User: A methionine in a loop of my target, a bacterial transposase, lies against the CDR3 of a nanobody design. What surrounds it?

Target sequence: MMIVPAGVKVHLALGHTDMRKGMDGLAVLVQEHLKKDPFSGHLFAFRGRKADTLKILFWDGNGLCLFTKRIDRGRFVWPRMQDPGSTLTLSPAQLAMLIEGIDWRSPERTWRPSLAG

Starting nanobody: EVQLVESGGGLVQPGGSLTLSCAASGSISTILQMAWYRQAPGKKRELVAEIQDDGSTKYMDSVKGRFTISRDNAKNSVYLQMNSLRAEDTAVYYCAAITLAPGRGLSDHWGQGTLVTVSS

Predicted structure:
């Protein structure tokens, strides 16, 4: 679990993000589309279309940092509200729940039977 | 299970005002964000306004300065004050919420919609 200083917020970008972007591309996205400061010290979290990869961009005081995690099984659960430029604000504890791959088999996300015709 | 119920829609003349309300009920978790979307016939659903639990807001460009989103966390409610209404604001307006629950993670919820008609 990442240690986050008091007062730091997590801004989760809603929808999916082009995961080919590096840290400079994501910083532009934060500034231009999310209308937030990528150098604020806050964390900016992104998920791709496949939902198996999470990127977190942040300024640590002297450098721009990019944390990338790809999970082997399951997917990061993201809201289905896919409005570009919208964010969801999380606490550090809430971020920890997402990083650990919170129960992707829950009833609101469960597999539905598909009957072969 | 979370249920969102909209109210306050109706028929109004151009230049008029309406206030939409949305109340969340049921097994209420932490509500991280509430928002209003709208969908006119033959068009895609679009974000009108959103508000975070810290009070920060975002509006679509065409409603900026005319619409105001607010929330009352004690009542689990969100409001949309719509002023200077125009014919192009005619749509079904939907309340939306993103919740976080321990063990369940993030979930998105939608109301049934309330019709706003702006007609001379």
């Amino acid at each position: 679990m990442m240690i986050v200083p008091a007062g730091v917020k997590v801004h989760l970008a809603l929808g999916h993000t082009d995961m080919r972007k590096g840290m400079d591309g994501l910083a532009v996205l934060v500034q231009e589309h999310l209308k937030k400061d990528p150098f604020s010290g806050h964390l900016f979290a992104f998920r791709g279309r496949k939902a198996d990869t999470l990127k977190i961009l942040f300024w640590d005081g002297n450098g721009l940092c990019l944390f990338t995690k790809r999970i082997d099984r399951g997917r990061f659960v993201w809201p289905r509200m896919q409005d570009p430029g919208s964010t969801l604000t999380l606490s550090p504890a809430q971020l920890a729940m997402l990083i650990e791959g919170i129960d992707w088999r829950s009833p609101e996300r469960t597999w539905r039977p598909s009957l072969a015709g | 299970e979370v249920q969102l119920v909209e109210s306050g829609g109706g028929l109004v003349q151009p230049g008029g005002s309406l206030t939409l309300s949305c109340a969340a009920s049921g097994s209420i978790s932490t509500i991280l964000q509430m928002a209003w979307y709208r969908q006119a016939p033959g068009k895609k659903r679009e974000l009108v306004a959103e508000i975070q639990d810290d009070g920060s807001t975002k509006y679509m460009d065409s409603v900026k300065g005319r619409f105001t989103i607010s929330r009352d966390n004690a009542k689990n409610s969100v409001y949309l004050q719509m002023n200077s209404l125009r014919a192009e604001d005619t749509a079904v307006y939907y309340c939306a919420a993103i919740t976080l629950a321990p063990g369940r993670g993030l979930s998105d919820h939608w109301g049934q919609g309330t019709l706003v008609t702006v007609s001379s």

Model: That is Met81, numbering each chain sequentially rather than by an antibody scheme. Its loop also holds Pro79, Arg80 and the acidic Asp83. Nearby, the target offers Leu88 and Leu90 on a strand, and Gln94, Met97 and Leu98 on a helix. Every structure and every effect on binding described here comes from computation, not from experiment. Each candidate is compared with the template, the best design so far.

User: What does mutating the nanobody's Ala96 to Met, in CDR3, do?

Model: Predicted binding is reduced. Ala96 rests against the target's Met81, and the mutant cannot be placed reliably, so its contacts are unknown. A longer side chain may simply lack room.

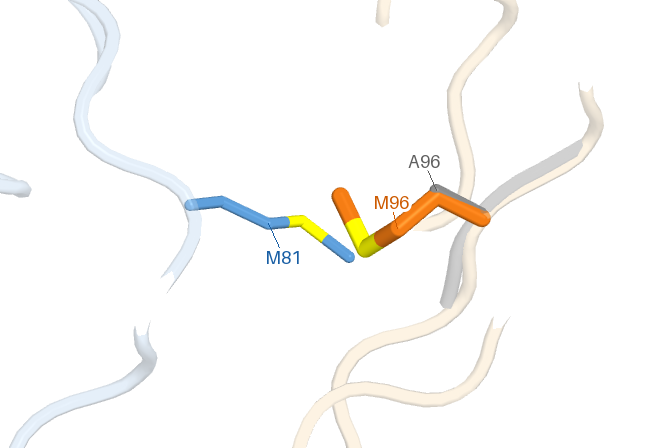
Ala96 to Met, overlaid on the template's pose near Met81, with the old side chain gray, the new one orange and target residues blue. Each close-up shows one of several predicted models, with close polar atoms joined by dashes; the text follows the consensus of the predictions, so the two can differ.

User: And Leu32 to Tyr, in CDR1?

Model: This is predicted to impair binding. Leu32 nestles against the target's Leu88 and Leu90. No dependable arrangement emerges for tyrosine, whose broad ring and polar tip may suit this aliphatic patch poorly.

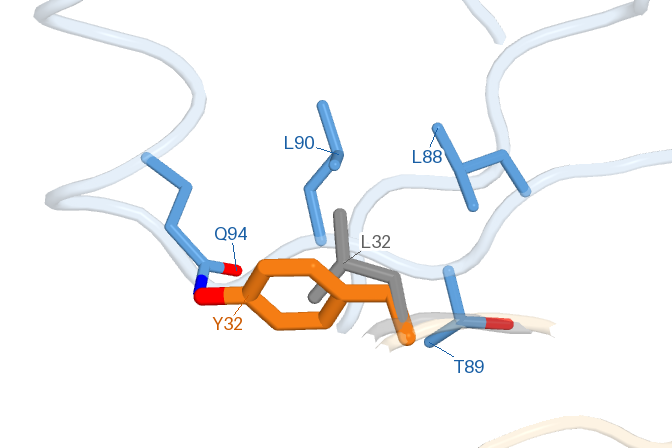
Leu32 to Tyr, overlaid beside target Leu88, Thr89, Leu90 and Gln94.

User: What about Gln33 to Arg, next door?

Model: Predicted binding is improved, and this candidate becomes the template. Gln33 hydrogen-bonds to the backbone of the target's Thr87, whereas arginine forms a salt bridge with Asp83 and lies against Leu88. The nanobody's Pro102 also gains contact with target Met97. Arginine probably suits the spot because its charged tip complements the acid while its long stem covers hydrophobic surface.

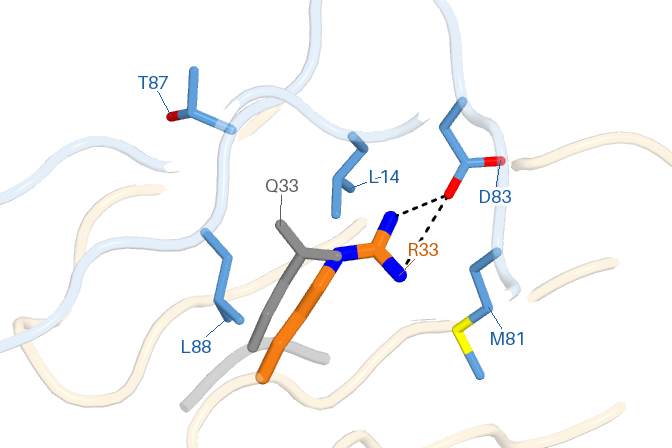
Gln33 to Arg, with target Leu14, Met81, Asp83, Thr87 and Leu88.

User: How does Gln52 to Asn in CDR2 fare, together with Ala96 to Val?

Model: Computed binding goes down sharply. In the template, Gln52 hydrogen-bonds to the target's backbone at Thr87 and Thr89, and Ala96 meets Met81. The new contacts are uncertain. Asparagine may fall short of the strand, or valine may crowd the methionine, but this pair cannot separate those effects.

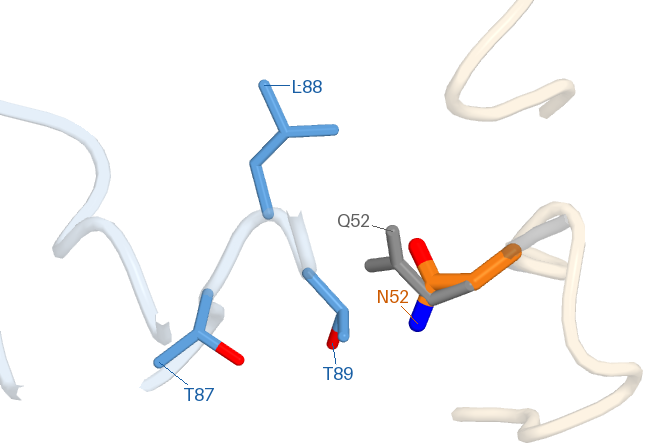
Gln52 to Asn, overlaid beside target Thr87, Leu88 and Thr89.

User: Suppose the mutations are Leu32 to Met and, in CDR3, Asp108 to Phe?

Model: The result is a large predicted loss, with no trustworthy bound structure. Asp108 lies along the target's Pro79, Arg80 and Met81, hydrogen-bonding to the backbone of Arg80 and Met81. A phenylalanine side chain cannot make such bonds, and methionine might also fit target Leu88 and Leu90 less well than Leu32 does.

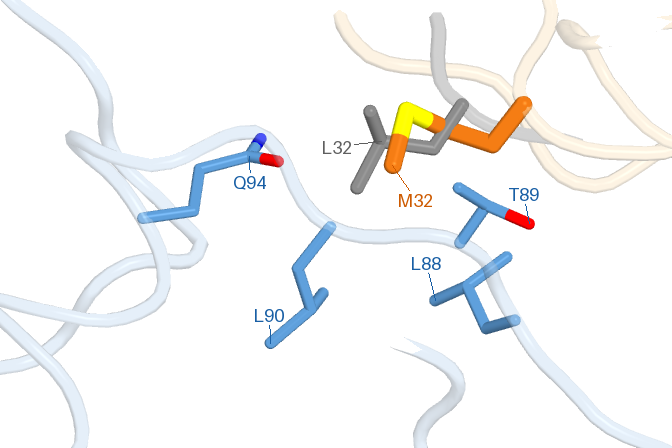
Leu32 to Met, with target Leu88, Thr89, Leu90 and Gln94.

User: What about Lys58 to Met in CDR2, with Asp108 to Trp?

Model: The pair is predicted to destabilize the complex greatly. The template's Lys58 hydrogen-bonds to target Ser86 and to the backbone of Pro84 and Gly85. Methionine lacks lysine's amino group, and tryptophan lacks the carboxylate of Asp108. Lost polar contacts along the loop are a plausible cause, though neither new residue can be located with confidence.

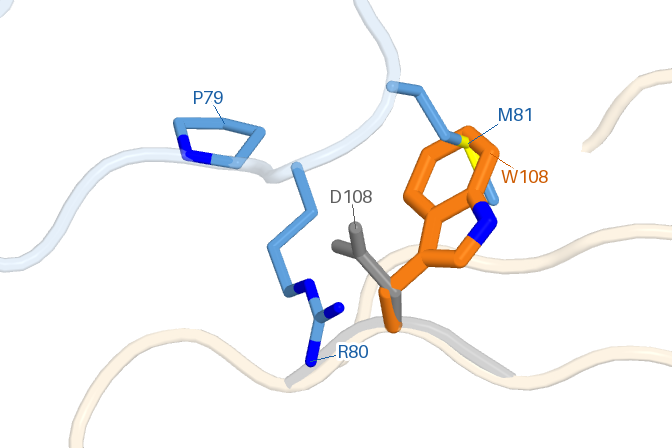
Asp108 to Trp, overlaid beside target Pro79, Arg80 and Met81.

User: And Ala96 to Leu with Asp108 to Ile?

Model: Predicted binding is much reduced. Both original residues touch the target's Met81, and where their replacements sit is unresolved. Hydrophobic side chains often pair well with methionine, but here crowding or lost hydrogen bonds may outweigh that.

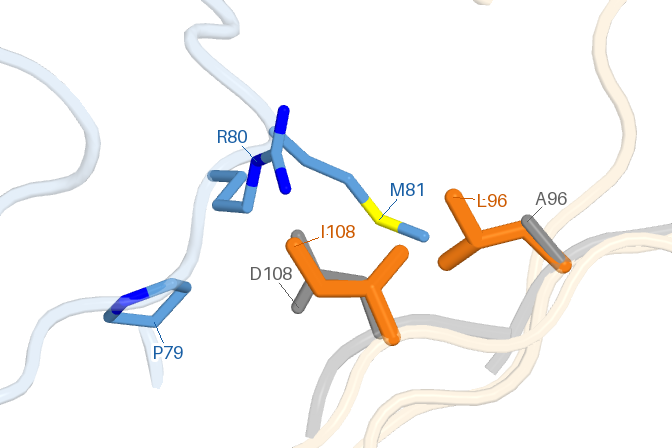
Asp108 to Ile and Ala96 to Leu, overlaid beside target Pro79, Arg80 and Met81.

User: What happens with Leu32 to Tyr plus Glu50 to Thr, in CDR2?

Model: Computed binding falls steeply, and the model settles on no clear placement. Glu50 sits close to the target's Asp83, so a neutral threonine could in principle ease repulsion. Any such benefit may be masked by losing Leu32 from the target's Leu88 and Leu90, since the tyrosine alone is already unfavorable in the starting design.

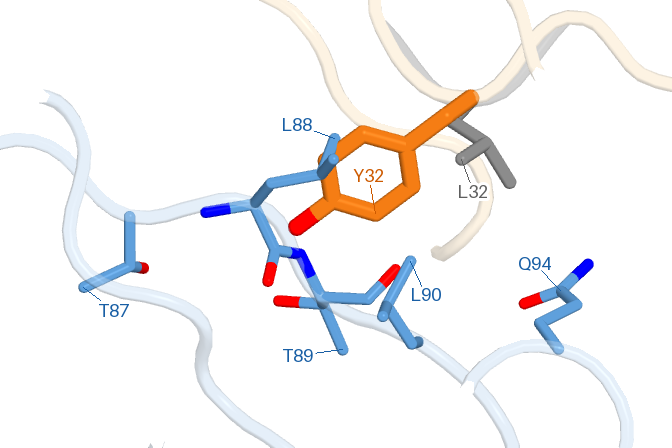
Leu32 to Tyr, overlaid beside target Thr87 through Leu90 and Gln94.

User: How about Ile98 to Phe, in CDR3?

Model: It is predicted to impair binding severely. Ile98 tucks among the target's Pro79, Met81 and Leu88, bridging loop and strand. Phenylalanine's contacts are undetermined, but since it is also hydrophobic, size or shape is the likelier problem.

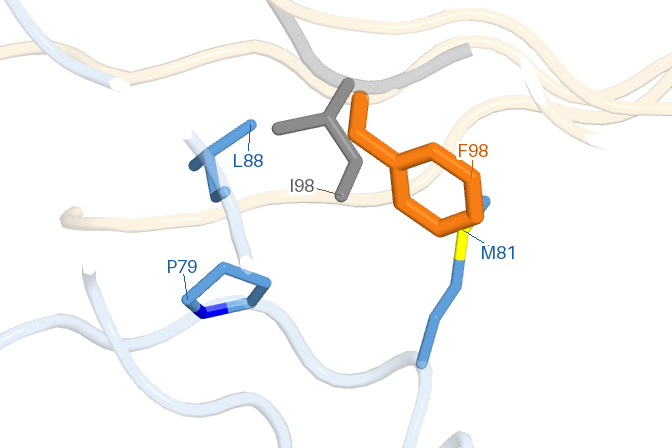
Ile98 to Phe, overlaid beside target Pro79, Met81 and Leu88.

User: What do Glu50 to Gln and Asp108 to Tyr do together?

Model: They bring a large predicted loss. Glutamine removes the negative charge near target Asp83, while tyrosine puts a bulky ring where Asp108 bonds to the backbone of Arg80 and Met81. The tyrosine is a reasonable suspect, but without a reliable structure or separate mutations, that remains a guess.

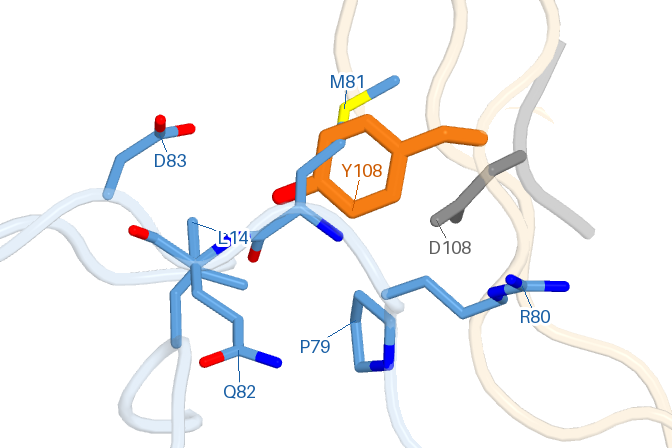
Asp108 to Tyr, overlaid beside target Leu14 and Pro79 through Asp83.

User: And Lys58 to Glu with Leu106 to Asp, the latter in CDR3?

Model: Computed binding goes down a long way. Leu106 contacts the target's Pro79, Leu88 and Leu98, a greasy setting where burying a charge would be costly. Glutamate, meanwhile, cannot donate the hydrogen bonds that Lys58 offers the target's backbone. Either could matter, as the candidate's position on the target is unclear.

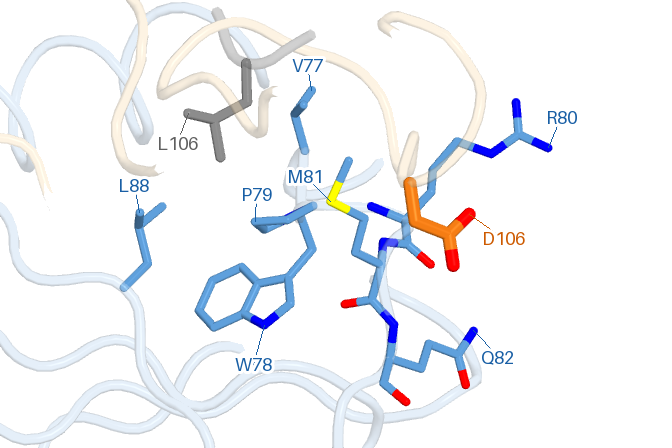
Leu106 to Asp, overlaid beside target Val77 through Gln82 and Leu88.

User: What if Ile98 to Phe comes with His109 to Phe, also in CDR3?

Model: Predicted binding is again greatly reduced. His109 only grazes target Met81, and neither new ring has a well-defined position. Replacing the closely packed Ile98 causes a large loss by itself, so all this shows about the second mutation is that it provides no rescue.

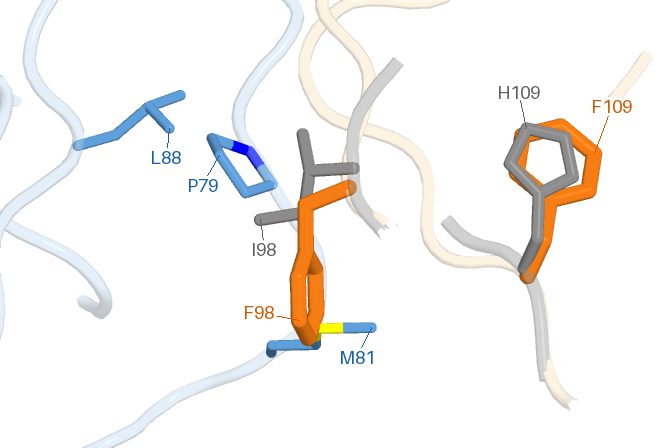
Ile98 to Phe and His109 to Phe, overlaid beside target Pro79, Met81 and Leu88.

User: What does Leu32 to Ile do?

Model: It is predicted to destabilize the complex substantially. Isoleucine matches leucine in size but branches nearer the backbone, which may spoil the fit against target Leu88 and Leu90. With no credible new contacts to compare, the size of the effect is unexplained.

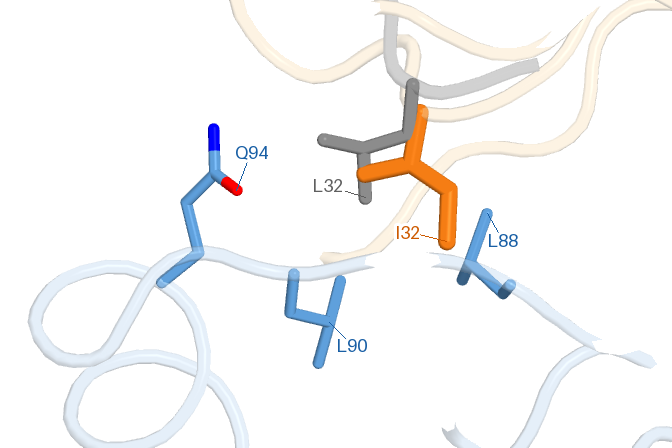
Leu32 to Ile, overlaid beside target Leu88, Leu90 and Gln94.

User: And Asp108 to Trp on its own?

Model: The predicted loss is large, so this mutation needs no accompanying change at Lys58 to do damage. Tryptophan's placement is uncertain. Every replacement of Asp108 here is bulkier and lacks the carboxylate, which suggests that the backbone of target Arg80 and Met81 prefers a compact hydrogen-bond acceptor.

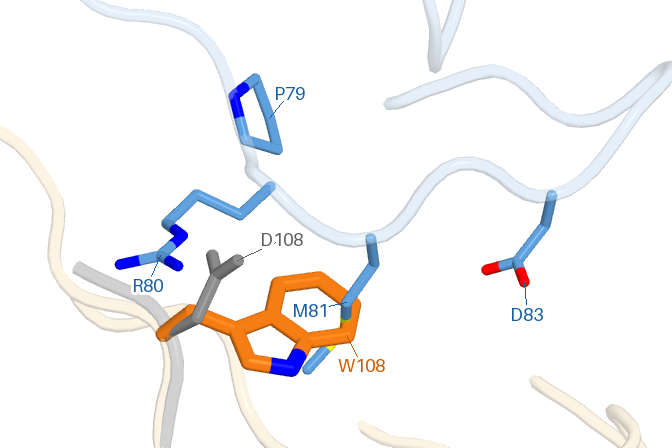
Asp108 to Trp, overlaid beside target Pro79, Arg80, Met81 and Asp83.

User: How about Glu50 to Asp with Leu106 to Val?

Model: Computed binding goes up greatly, and both mutations join Arg33 in the template. Asp50 keeps its charge but no longer sits close to target Asp83, and just brushes Thr87. Val106 keeps leucine's contacts with target Pro79 and Leu98, gives up Leu88, and adds Val77 and Trp78. The shorter acid may relieve repulsion, and the smaller hydrophobe may let CDR3 settle against the loop. Neither is tested alone, so the credit belongs to the pair.

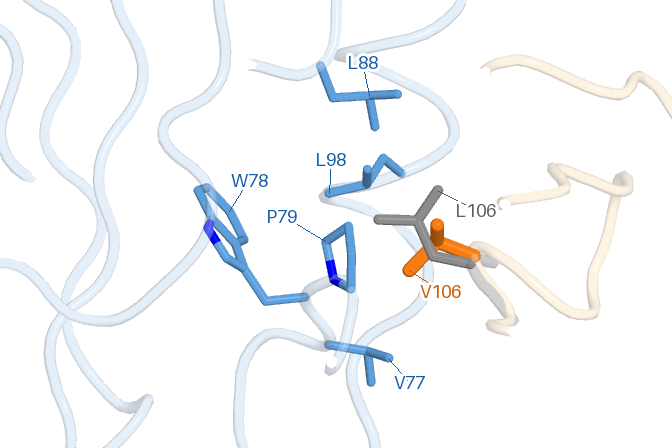
Leu106 to Val, with target Val77, Trp78, Pro79, Leu88 and Leu98.

User: What does Ala96 to Val do on this template?

Model: It is predicted to impair binding heavily, so alanine stays. Ala96 touches target Met81, while the valine candidate finds no convincing placement. Methionine, leucine and valine all appear only in losing candidates, consistent with very little spare room here.

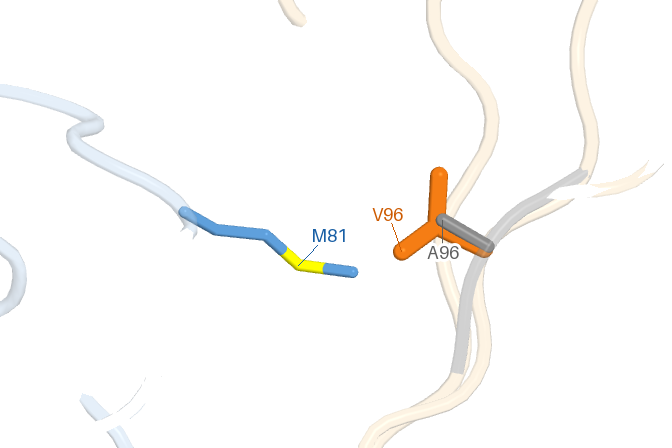
Ala96 to Val, overlaid beside target Met81.

User: Which design comes out best overall?

Model: The one carrying Gln33 to Arg, Glu50 to Asp and Leu106 to Val. Its predicted binding is much improved over the start, although the modelled interface is only moderately confident.

Final nanobody: EVQLVESGGGLVQPGGSLTLSCAASGSISTILRMAWYRQAPGKKRELVADIQDDGSTKYMDSVKGRFTISRDNAKNSVYLQMNSLRAEDTAVYYCAAITLAPGRGVSDHWGQGTLVTVSS

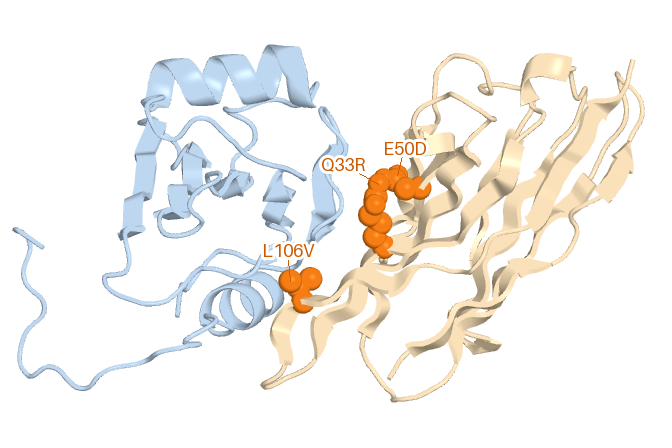
The whole final complex, with the target pale blue, the nanobody pale orange and the side chains that differ from the start as orange spheres.

User: So what does this target want from a binder?

Model: The predictions favor closely fitted hydrophobic side chains over added bulk. Around the target's Met81, that means a tiny Ala96 and an aliphatic Ile98, flanked by the framework's Tyr37 and Trp110. Leu32 suits the target's strand leucines, and a compact Val106 lies against target Val77, Trp78 and Pro79. The nanobody's Leu100 and Pro102 cover the helix, though no mutation tests them.

Among polar residues, they favor a positive Arg33 facing the target's Asp83 and, alongside Val106, the shorter acid at position 50. They also support keeping Asp108, Gln52 and Lys58 as hydrogen-bond partners for the target's backbone, with the firmest evidence for Asp108. The nanobody's Asp54 retains an untested salt bridge with target Lys9.

They weigh against enlarging positions 96 or 98, reshaping Leu32 and trading Asp108 for a bulky hydrophobe. Less certainly, because those mutations come only as a pair, they disfavor acids at positions 58 and 106.